# Tuning an antibody Fv against a Pleosporales MADS-box domain-containing protein

The target is a MADS-box domain-containing protein from Pleosporales: MTPTSRQALPHTRSRRAANNNFQKLTKTLHQKLTKLCLEYDTQVYFLAYRNGRFSGFVSANEAGQPWLPPGQETLVGLTHY

The starting Fv, numbered sequentially along its heavy (H:) and light (L:) chains, is: VH: QVQLVQSGAEVKKPGSSVKVSCKASGGTYYNYAFSWVRQAPGQGLEWMGWIVLIDGDTNYAQKFQGRVIITADESSNTAYMELNSLKSEDTAVYYCAKRPLAALLEDGKPPPPAKPIWGQGTMVTVSS VL: DIVLTQTPLSLPVSLGDQASISCRSSQSLLSSNGNNRLHWYLQKPGQSPKLLIYKASNRFSGVPDRFSGSGSGTDFTLKISRVEAEDLGVYFCSQSRPYSPPTFGAGTKLELK

This is the structural model for those sequences.
């Protein structure tokens, strides 16, 4: 009788470990960004693209409204010479 | 609809402790701070402390340092306030309040605004 | 701690009157971003406080436009242009200056003459 354990593919294990590490690092980042918002009165918009998906974090004001940064076209205009 | 539901009224003897809970329903996409504020009968509002839900970071008013413990359970979206060594002066309505701090973007989009809200209050009476 | 001093502590009115409530702060509430970190709440009898005005002058959702907030730095005012019965109760100012614990004014009771 032969053992029939399936060996996990190296790529699959590495991808799961990378995703778990990404989630842990992302939570730590959100904790630090929250501290910036509270302690330094900072408005934050953070956007990431990974694995075909957008994710991110945005600060909220006292009325619970998410802060929306200026559009990219407006931001380019702010660097006038 | 988001609500804050606090645990029920308590009658306590001097020298004992009380632990009040504050459970939020809804608000899945937001990270919150939970504040505890009390109001003695006929008096104004007194901030006791807060907890930031995502990291459990606390901040206490100096008056309550050493007597108050604020905790939270992120998975159940519940905050707790424990006040030790109770005195008759601690007779008050204890409110929790939550304020949204930040939101997770879903597919790059912010969620709808979330109102800051207060719980219904928990009366704690300290008498011999 | 930042002390907020409200005046008056009691404000008797008739319905339809204008009402004005002052809140003075022991320290400036103006942040480096130009935001005044001063807020106004109304507490009706038997109820928890409700937000009316945030960052000095912004009306919260559903608050009638007869309420207005003004001021900057250390001096702030809440005005009610025509008092209605639903406006009766206790008004609190509150501050959220970074690196300071939040504090509240003592309250102003708006009541009928």
């Amino acid at each position: 009788m032969t053992p029939t354990s399936r060996q996990a593919l190296p790529h699959t294990r590495s991808r799961r470990a990378a995703n778990n590490n990404f989630q842990k690092l992302t939570k730590t980042l959100h904790q630090k960004l929250t501290k910036l918002c509270l302690e330094y009165d900072t408005q934050v918009y953070f956007l990431a693209y990974r694995n075909g998906r957008f994710s991110g974090f945005v600060s909220a004001n006292e009325a619970g409204q998410p802060w929306l940064p200026p559009g990219q076209e407006t931001l380019v205009g702010l660097t006038h010479y | 609809q988001v609500q804050l539901v606090q645990s029920g009224a308590e009658v306590k003897k001097p020298g004992s402790s009380v632990k009040v809970s504050c459970k939020a329903s809804g608000g899945t996409y937001y990270n919150y701070a939970f504040s505890w504020v009390r109001q003695a009968p006929g008096q104004g509002l007194e901030w006791m402390g807060w907890i930031v839900l995502i990291d459990g970071d606390t901040n206490y008013a100096q008056k309550f340092q050493g007597r108050v413990i604020i905790t939270a359970d992120e998975s159940s979206n519940t905050a707790y306030m424990e006040l030790n060594s109770l005195k008759s002066e601690d007779t008050a309505v204890y409110y929790c309040a939550k304020r949204p701090l930040a939101a997770l973007l879903e597919d790059g989009k912010p969620p709808p605004p979330a109102k800051p809200i207060w719980g219904q209050g928990t009366m704690v009476t300290v008498s011999s | 701690d930042i002390v907020l001093t409200q005046t008056p502590l009691s404000l008797p009115v008739s319905l339809g009157d204008q009402a004005s409530i002052s809140c003075r702060s022991s320290q400036s509430l103006l942040s480096s971003n130009g935001n005044n970190r001063l807020h106004w709440y109304l507490q009706k009898p038997g109820q928890s406080p409700k937000l009316l005005i945030y960052k000095a002058s912004n009306r919260f959702s559903g608050v009638p436009d007869r309420f207005s907030g003004s001021g900057s730095g250390t001096d702030f005012t809440l005005k009610i242009s025509r008092v209605e019965a639903e406006d009766l109760g206790v008004y609190f100012c509150s501050q959220s200056r970074p690196y300071s614990p939040p504090t509240f004014g003592a309250g102003t009771k708006l009541e009928l003459k």

All structures and mutation effects here are inferred from computer predictions, not measured.

## The light chain at Asp41 and Glu62

The first mutant is L:S96A, in CDR-L3, where the serine only grazes target Glu62 (target residues carry no prefix). The predicted consequence is that binding holds. Alanine makes no lasting target contact, which suggests that the hydroxyl contributes little in this setting. The starting design remains the incumbent, the best design so far and the parent of the next mutant.

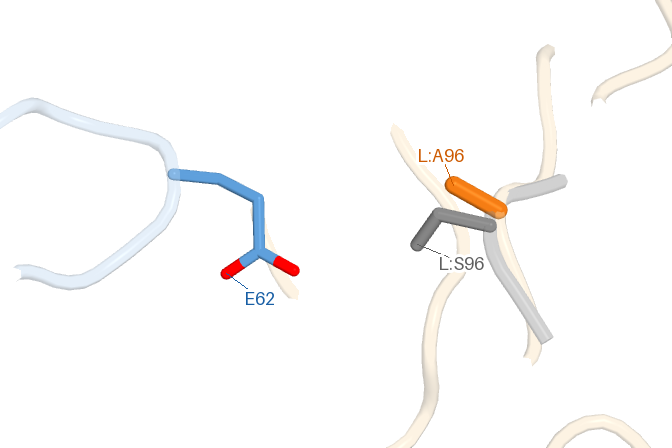
L:S96A beside target Glu62, with the old side chain gray, the new one orange and the target blue. These views use one predicted model apiece and draw its polar contacts as dashes; a bond that most other predictions lack is treated as absent in the text.

L:R37K changes a CDR-L1 arginine that rests against Asp41 and forms salt bridges with both Asp41 and Glu62, two acidic loop residues. The mutation probably improves binding, according to the model, and this mutant becomes the incumbent. Lysine keeps the same packing and both salt bridges, so the contacts alone do not explain the gain. Its compact charged tip may fit between the two carboxylates more comfortably than arginine's broad guanidinium group.

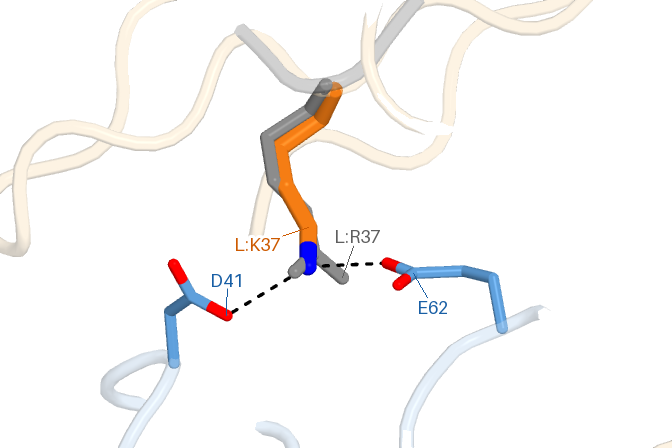
L:R37K with target Asp41 and Glu62.

## Along the target's strand and helix

H:A103S adds a hydroxyl to a CDR-H3 residue whose backbone hydrogen-bonds to that of Val58, in a target strand. In predicted binding, this mutant is likely the equal of the incumbent, which stays. The backbone bond survives, as expected for an interaction that does not use the side chain. Elsewhere, H:Tyr30 gains contacts with target His30 and Phe57, while packing on Thr34 by H:Leu101 and on Tyr40 by L:Tyr99 is lost.

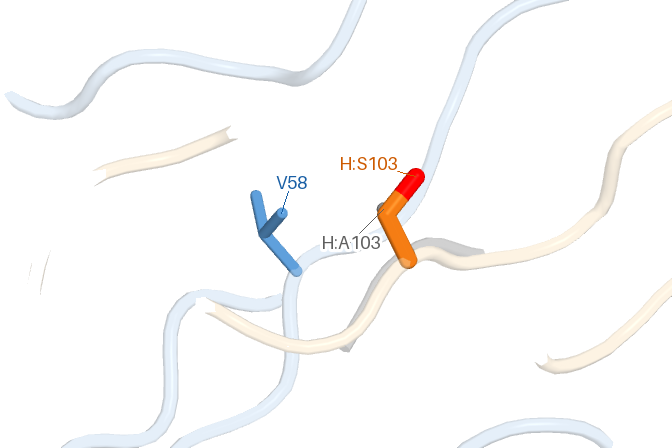
H:A103S with target Val58.

Also in CDR-H3, H:L101F replaces a leucine that lies against Thr34 and Leu38 of the helix and shares a backbone hydrogen bond with Ala60. The change is predicted to hurt binding and is dropped. Phenylalanine keeps these contacts and H:Val52 now meets Leu38, but H:Leu105 leaves Phe57, and L:Ser31 and L:Asn35 each lose an interaction with Asp41. The rigid ring may be accommodated at the expense of the fit farther away.

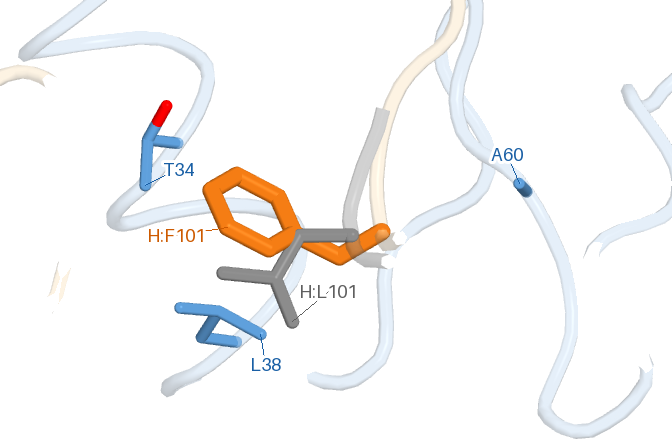
H:L101F with target Thr34, Leu38 and Ala60.

H:D55S removes a negative charge from CDR-H2, where the aspartate leans on Gln31 of the helix. Applied to the incumbent, it is computed to be binding-neutral and is not kept. Serine still reaches Gln31, so a small polar side chain seems sufficient for that contact.

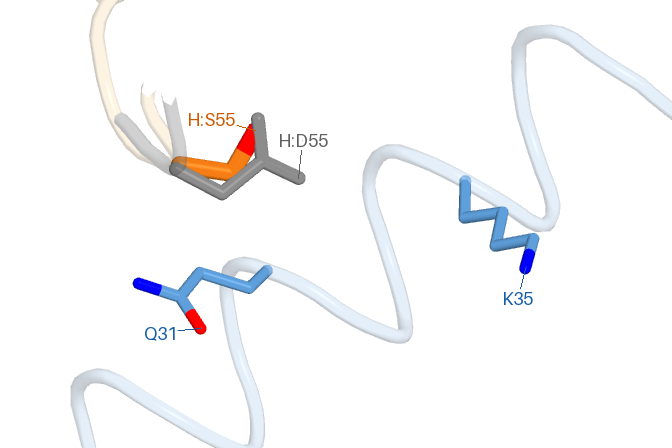
H:D55S with target Gln31 and Lys35.

## CDR-L1 between the acidic residues

L:K37G deletes the lysine side chain that touches Asp41 and pairs its charge with Asp41 and Glu62. The glycine form is expected to grip the target less tightly, so lysine stays. Glycine has no steady contact, and the hydrogen bond from L:Asn35 to Asp41 also disappears, although H:Leu104 gains a contact with His30. Taken together, the three residues tried here suggest that a positive charge matters and that lysine presents it best.

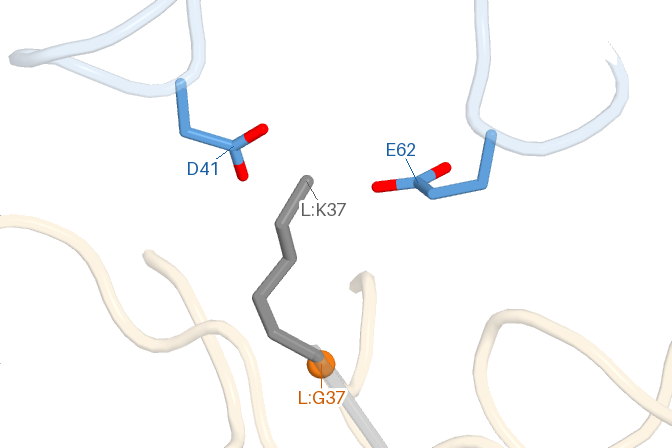
L:K37G with target Asp41 and Glu62.

## CDR-H3 across helix, strand and loop

H:L101Y puts tyrosine in place of the leucine that contacts Thr34, Leu38 and the Ala60 backbone. The modelled consequence is that binding holds, and the incumbent keeps its leucine. Tyrosine preserves those contacts and adds a hydrogen bond to Thr34. Neighboring residues gain packing on Leu38 and Pro66 and lose some on Phe57, Glu62 and Gly64. Since phenylalanine fares worse than leucine and tyrosine does not, the extra hydrogen bond may repay the cost of fitting a ring here.

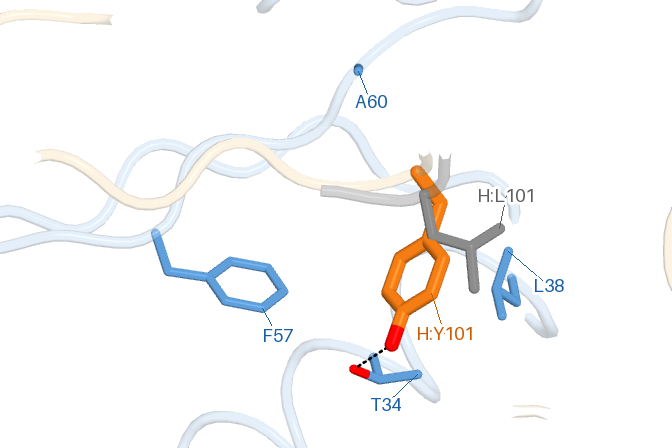
H:L101Y with target Thr34, Leu38, Phe57 and Ala60.

One position along, H:A102P replaces an alanine that sits against Phe57. In the model it probably impairs binding, and it is set aside. Proline contacts Thr34, Cys37 and Ser59 instead, and its backbone hydrogen-bonds to His30. Meanwhile H:Leu101 loses its backbone bond to Ala60, and H:Arg99 its packing on Glu62. Proline restricts backbone geometry and plausibly disturbs the pairing of CDR-H3 with the strand, a loss that the new contacts do not appear to offset.

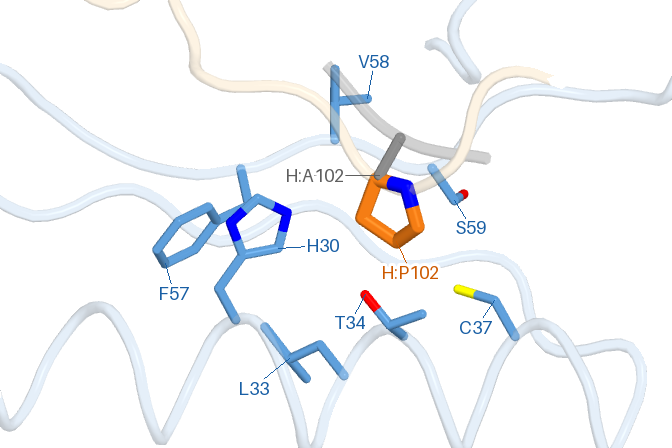
H:A102P with target His30, Thr34, Cys37, Phe57 and Ser59 among the residues drawn.

H:P116V, near the end of CDR-H3, exchanges a proline that touches Ala63 in a target loop. Computed binding is likely level with that of the incumbent, so proline is retained. Valine covers Ala63 too, suggesting that this spot needs only a modest nonpolar surface.

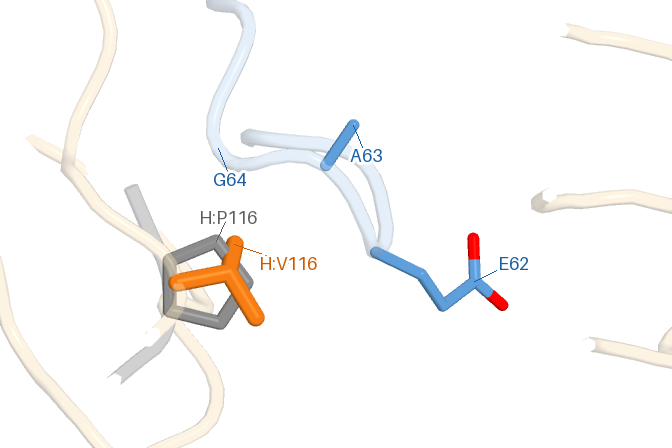
H:P116V with target Glu62, Ala63 and Gly64.

## The light-chain framework beside Ala63

L:Y54A trims a framework tyrosine that lies against Glu62 and Ala63 and hydrogen-bonds to Gln65. The change hurts predicted binding and is discarded. Alanine merely brushes Ala63, and L:Ser31 and L:Asn35 lose interactions with Asp41, while H:Leu104 picks up His30. A methyl group is probably too short to support this target loop as tyrosine does.

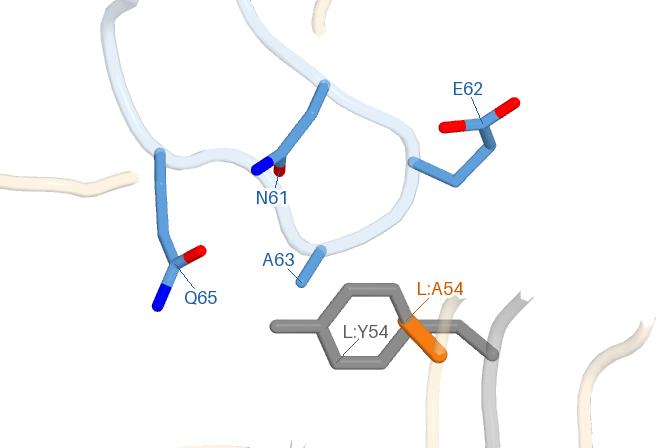
L:Y54A with target Asn61, Glu62, Ala63 and Gln65.

L:Y54R swaps the same tyrosine, with its contacts to Glu62, Ala63 and Gln65, for a long, positively charged residue. Applied to the incumbent, it is predicted to disfavor binding strongly, and tyrosine again stays. Arginine retains all three contacts, and H:Leu104 again gains His30, so the contacts do not account for so large a drop. One reading of both mutants is that the site prefers a flat, neutral ring, with arginine paying more to shed water and hold still.

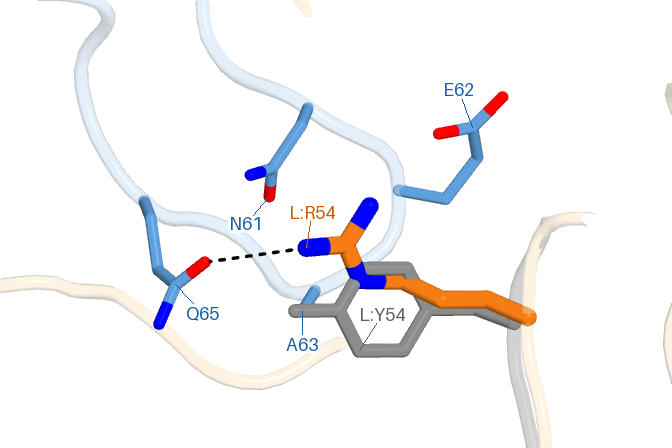
L:Y54R with target Asn61, Glu62, Ala63 and Gln65.

## CDR-L3 at the end of the helix

L:Y99R makes the same exchange in CDR-L3, where tyrosine both touches and hydrogen-bonds to Glu39 and Tyr40. The arginine form is modelled as gripping the target more tightly and becomes the incumbent, with L:R37K carried along. Arginine rests on both residues and hydrogen-bonds to the Glu39 backbone. No salt bridge appears, but a positive charge may suit the acidic neighborhood of Glu39 and Asp41. The same substitution can thus have opposite effects at two sites, even when both lie near acidic residues.

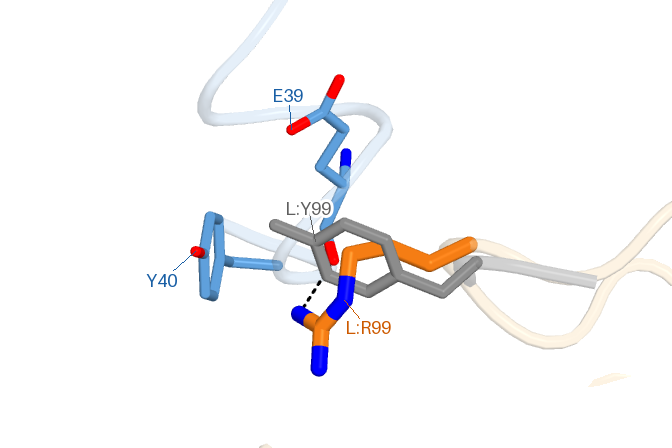
L:Y99R with target Glu39 and Tyr40.

## CDR-H3 around Val58 and Pro66

H:P100V+H:A103Y changes two CDR-H3 residues at once, a proline that touches Gly64 and the alanine whose backbone pairs with Val58. The predicted consequence is that binding improves, and both mutations enter the incumbent.

Valine settles against Ala60. Tyrosine keeps the backbone bond, spreads over Val58, Ala60, Gly64 and Pro66, and hydrogen-bonds to the Gly64 backbone. New hydrogen bonds also join H:Arg99 to the Ala60 backbone and L:Ser96 to Glu62. In exchange, H:Pro110 leaves Leu68, H:Pro113 leaves Gln65, and H:Ala114 loses its backbone bond to Gly64. The ring may cover a surface that alanine and serine cannot reach, and removing proline may let the loop adjust. Neither mutation is tried alone, so the credit belongs to the pair.

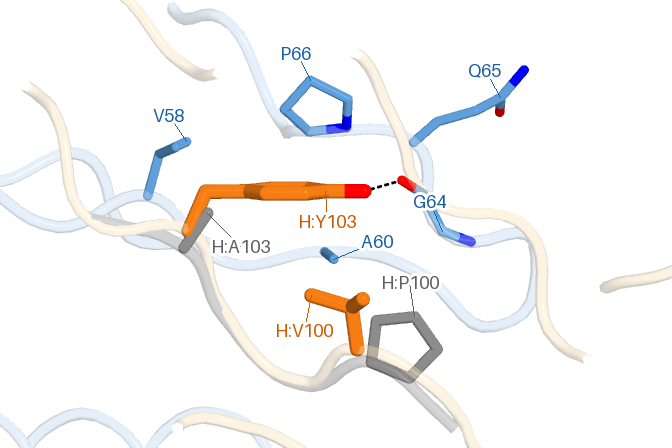
H:P100V+H:A103Y with target Val58, Ala60, Gly64, Gln65 and Pro66.

H:L105I reshapes a leucine that nestles among strand residues Tyr45, Gly56, Phe57 and Val58 and pairs with the Gly56 backbone. It probably makes no difference to computed binding and is not adopted. Isoleucine keeps the backbone bond and trades Phe57 for Leu47 and Ser55, while H:Asp107 gains contacts with Phe54. This largely nonpolar patch appears to accept either branching pattern.

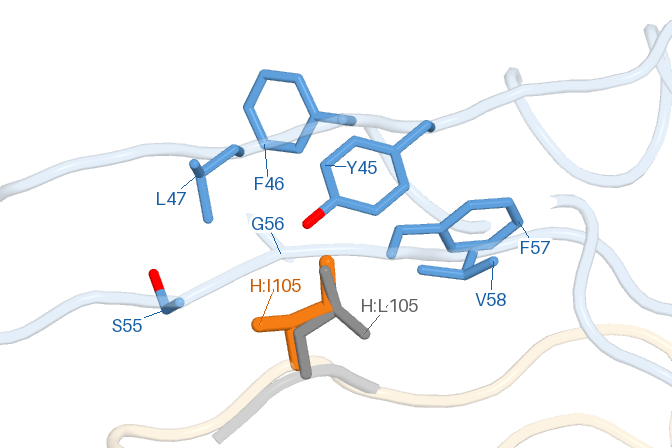
H:L105I with target Tyr45 to Leu47 and Ser55 to Val58.

H:P110I enlarges a CDR-H3 residue that now rests only on Pro66. Predicted binding is likely on a par with the incumbent's, and proline stays. Isoleucine reaches Val58 as well as Pro66, perhaps adding little because H:Tyr103 already covers both.

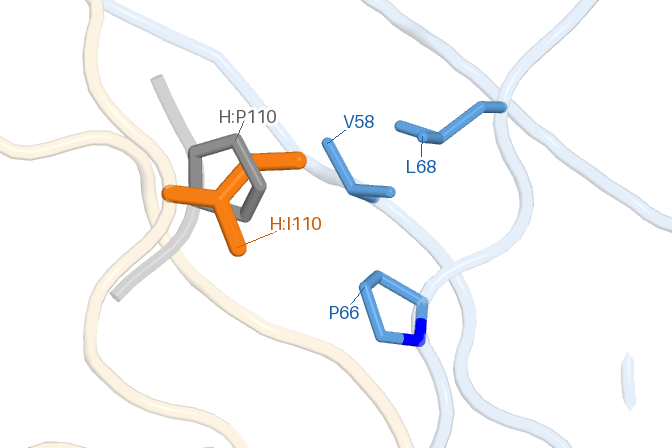
H:P110I with target Val58, Pro66 and Leu68.

## CDR-H2 on the helix and CDR-L1 at Asp41

H:I54S+L:S31T alters both chains. The CDR-H2 isoleucine contacts His30 and Gln31 and bonds to Gln31 through its backbone, while the CDR-L1 serine touches and hydrogen-bonds to Asp41. The double change is expected to be neutral for binding, and the incumbent stands.

H:Ser54 gives up the packing, and its backbone bonds to Lys27 instead, while L:Thr31 keeps both interactions with Asp41. L:Asn35 and L:Lys55 gain packing on Asp41 and Glu62, respectively. A salt bridge that H:Asp55 makes with Lys35 in this incumbent is lost, as is the bond from L:Ser96 to Glu62. Both mutations may be harmless, or their effects may cancel.

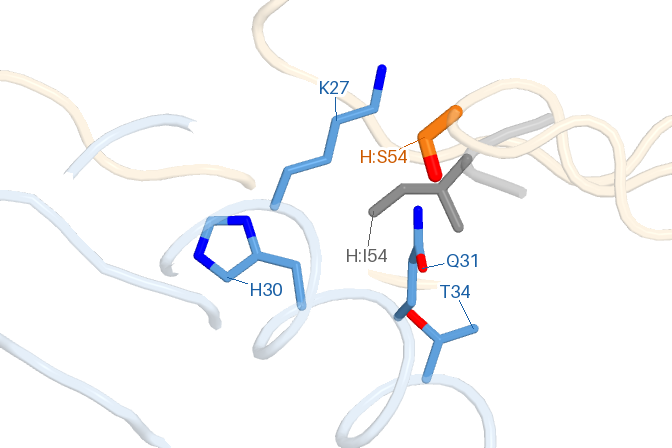
H:I54S with target Lys27, His30, Gln31 and Thr34.

## The interface as a whole

The best design is H:P100V+H:A103Y+L:R37K+L:Y99R. It is predicted to bind far better than the starting Fv, and its interface is modelled with confidence.

Its sequence is: VH: QVQLVQSGAEVKKPGSSVKVSCKASGGTYYNYAFSWVRQAPGQGLEWMGWIVLIDGDTNYAQKFQGRVIITADESSNTAYMELNSLKSEDTAVYYCAKRVLAYLLEDGKPPPPAKPIWGQGTMVTVSS VL: DIVLTQTPLSLPVSLGDQASISCRSSQSLLSSNGNNKLHWYLQKPGQSPKLLIYKASNRFSGVPDRFSGSGSGTDFTLKISRVEAEDLGVYFCSQSRPRSPPTFGAGTKLELK

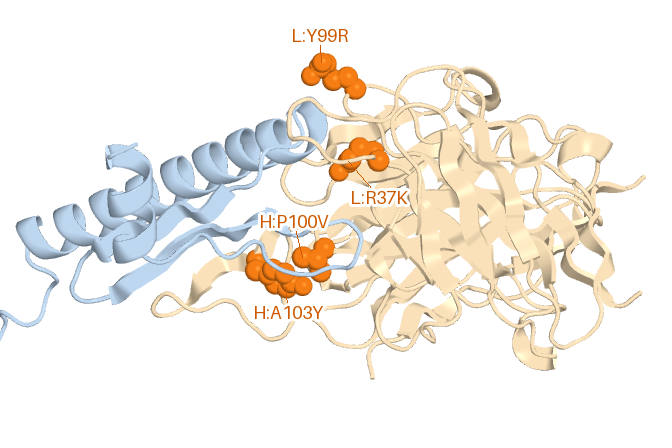
The whole final complex, with the target pale blue, the binder pale orange and the side chains that differ from the start as orange spheres.

The predictions favor a CDR-H3 that runs along the target strand, with the backbones of H:101, H:103 and H:105 bonded to Ala60, Val58 and Gly56. Valine at H:100 together with tyrosine at H:103 improves on the starting pair. Leucine or tyrosine suits H:101, alanine suits H:102, and leucine or isoleucine suits H:105. Positions H:55, H:110 and H:116 tolerate the substitutions tried but gain nothing from them.

On the light chain, they favor a positive charge at L:37, preferably lysine, to bridge Asp41 and Glu62, along with arginine at L:99 beside Glu39 and tyrosine at L:54 against Ala63 and Gln65. They argue against stripping the side chain from L:37, placing phenylalanine at H:101 or proline at H:102, and replacing L:Tyr54 with alanine or, above all, arginine.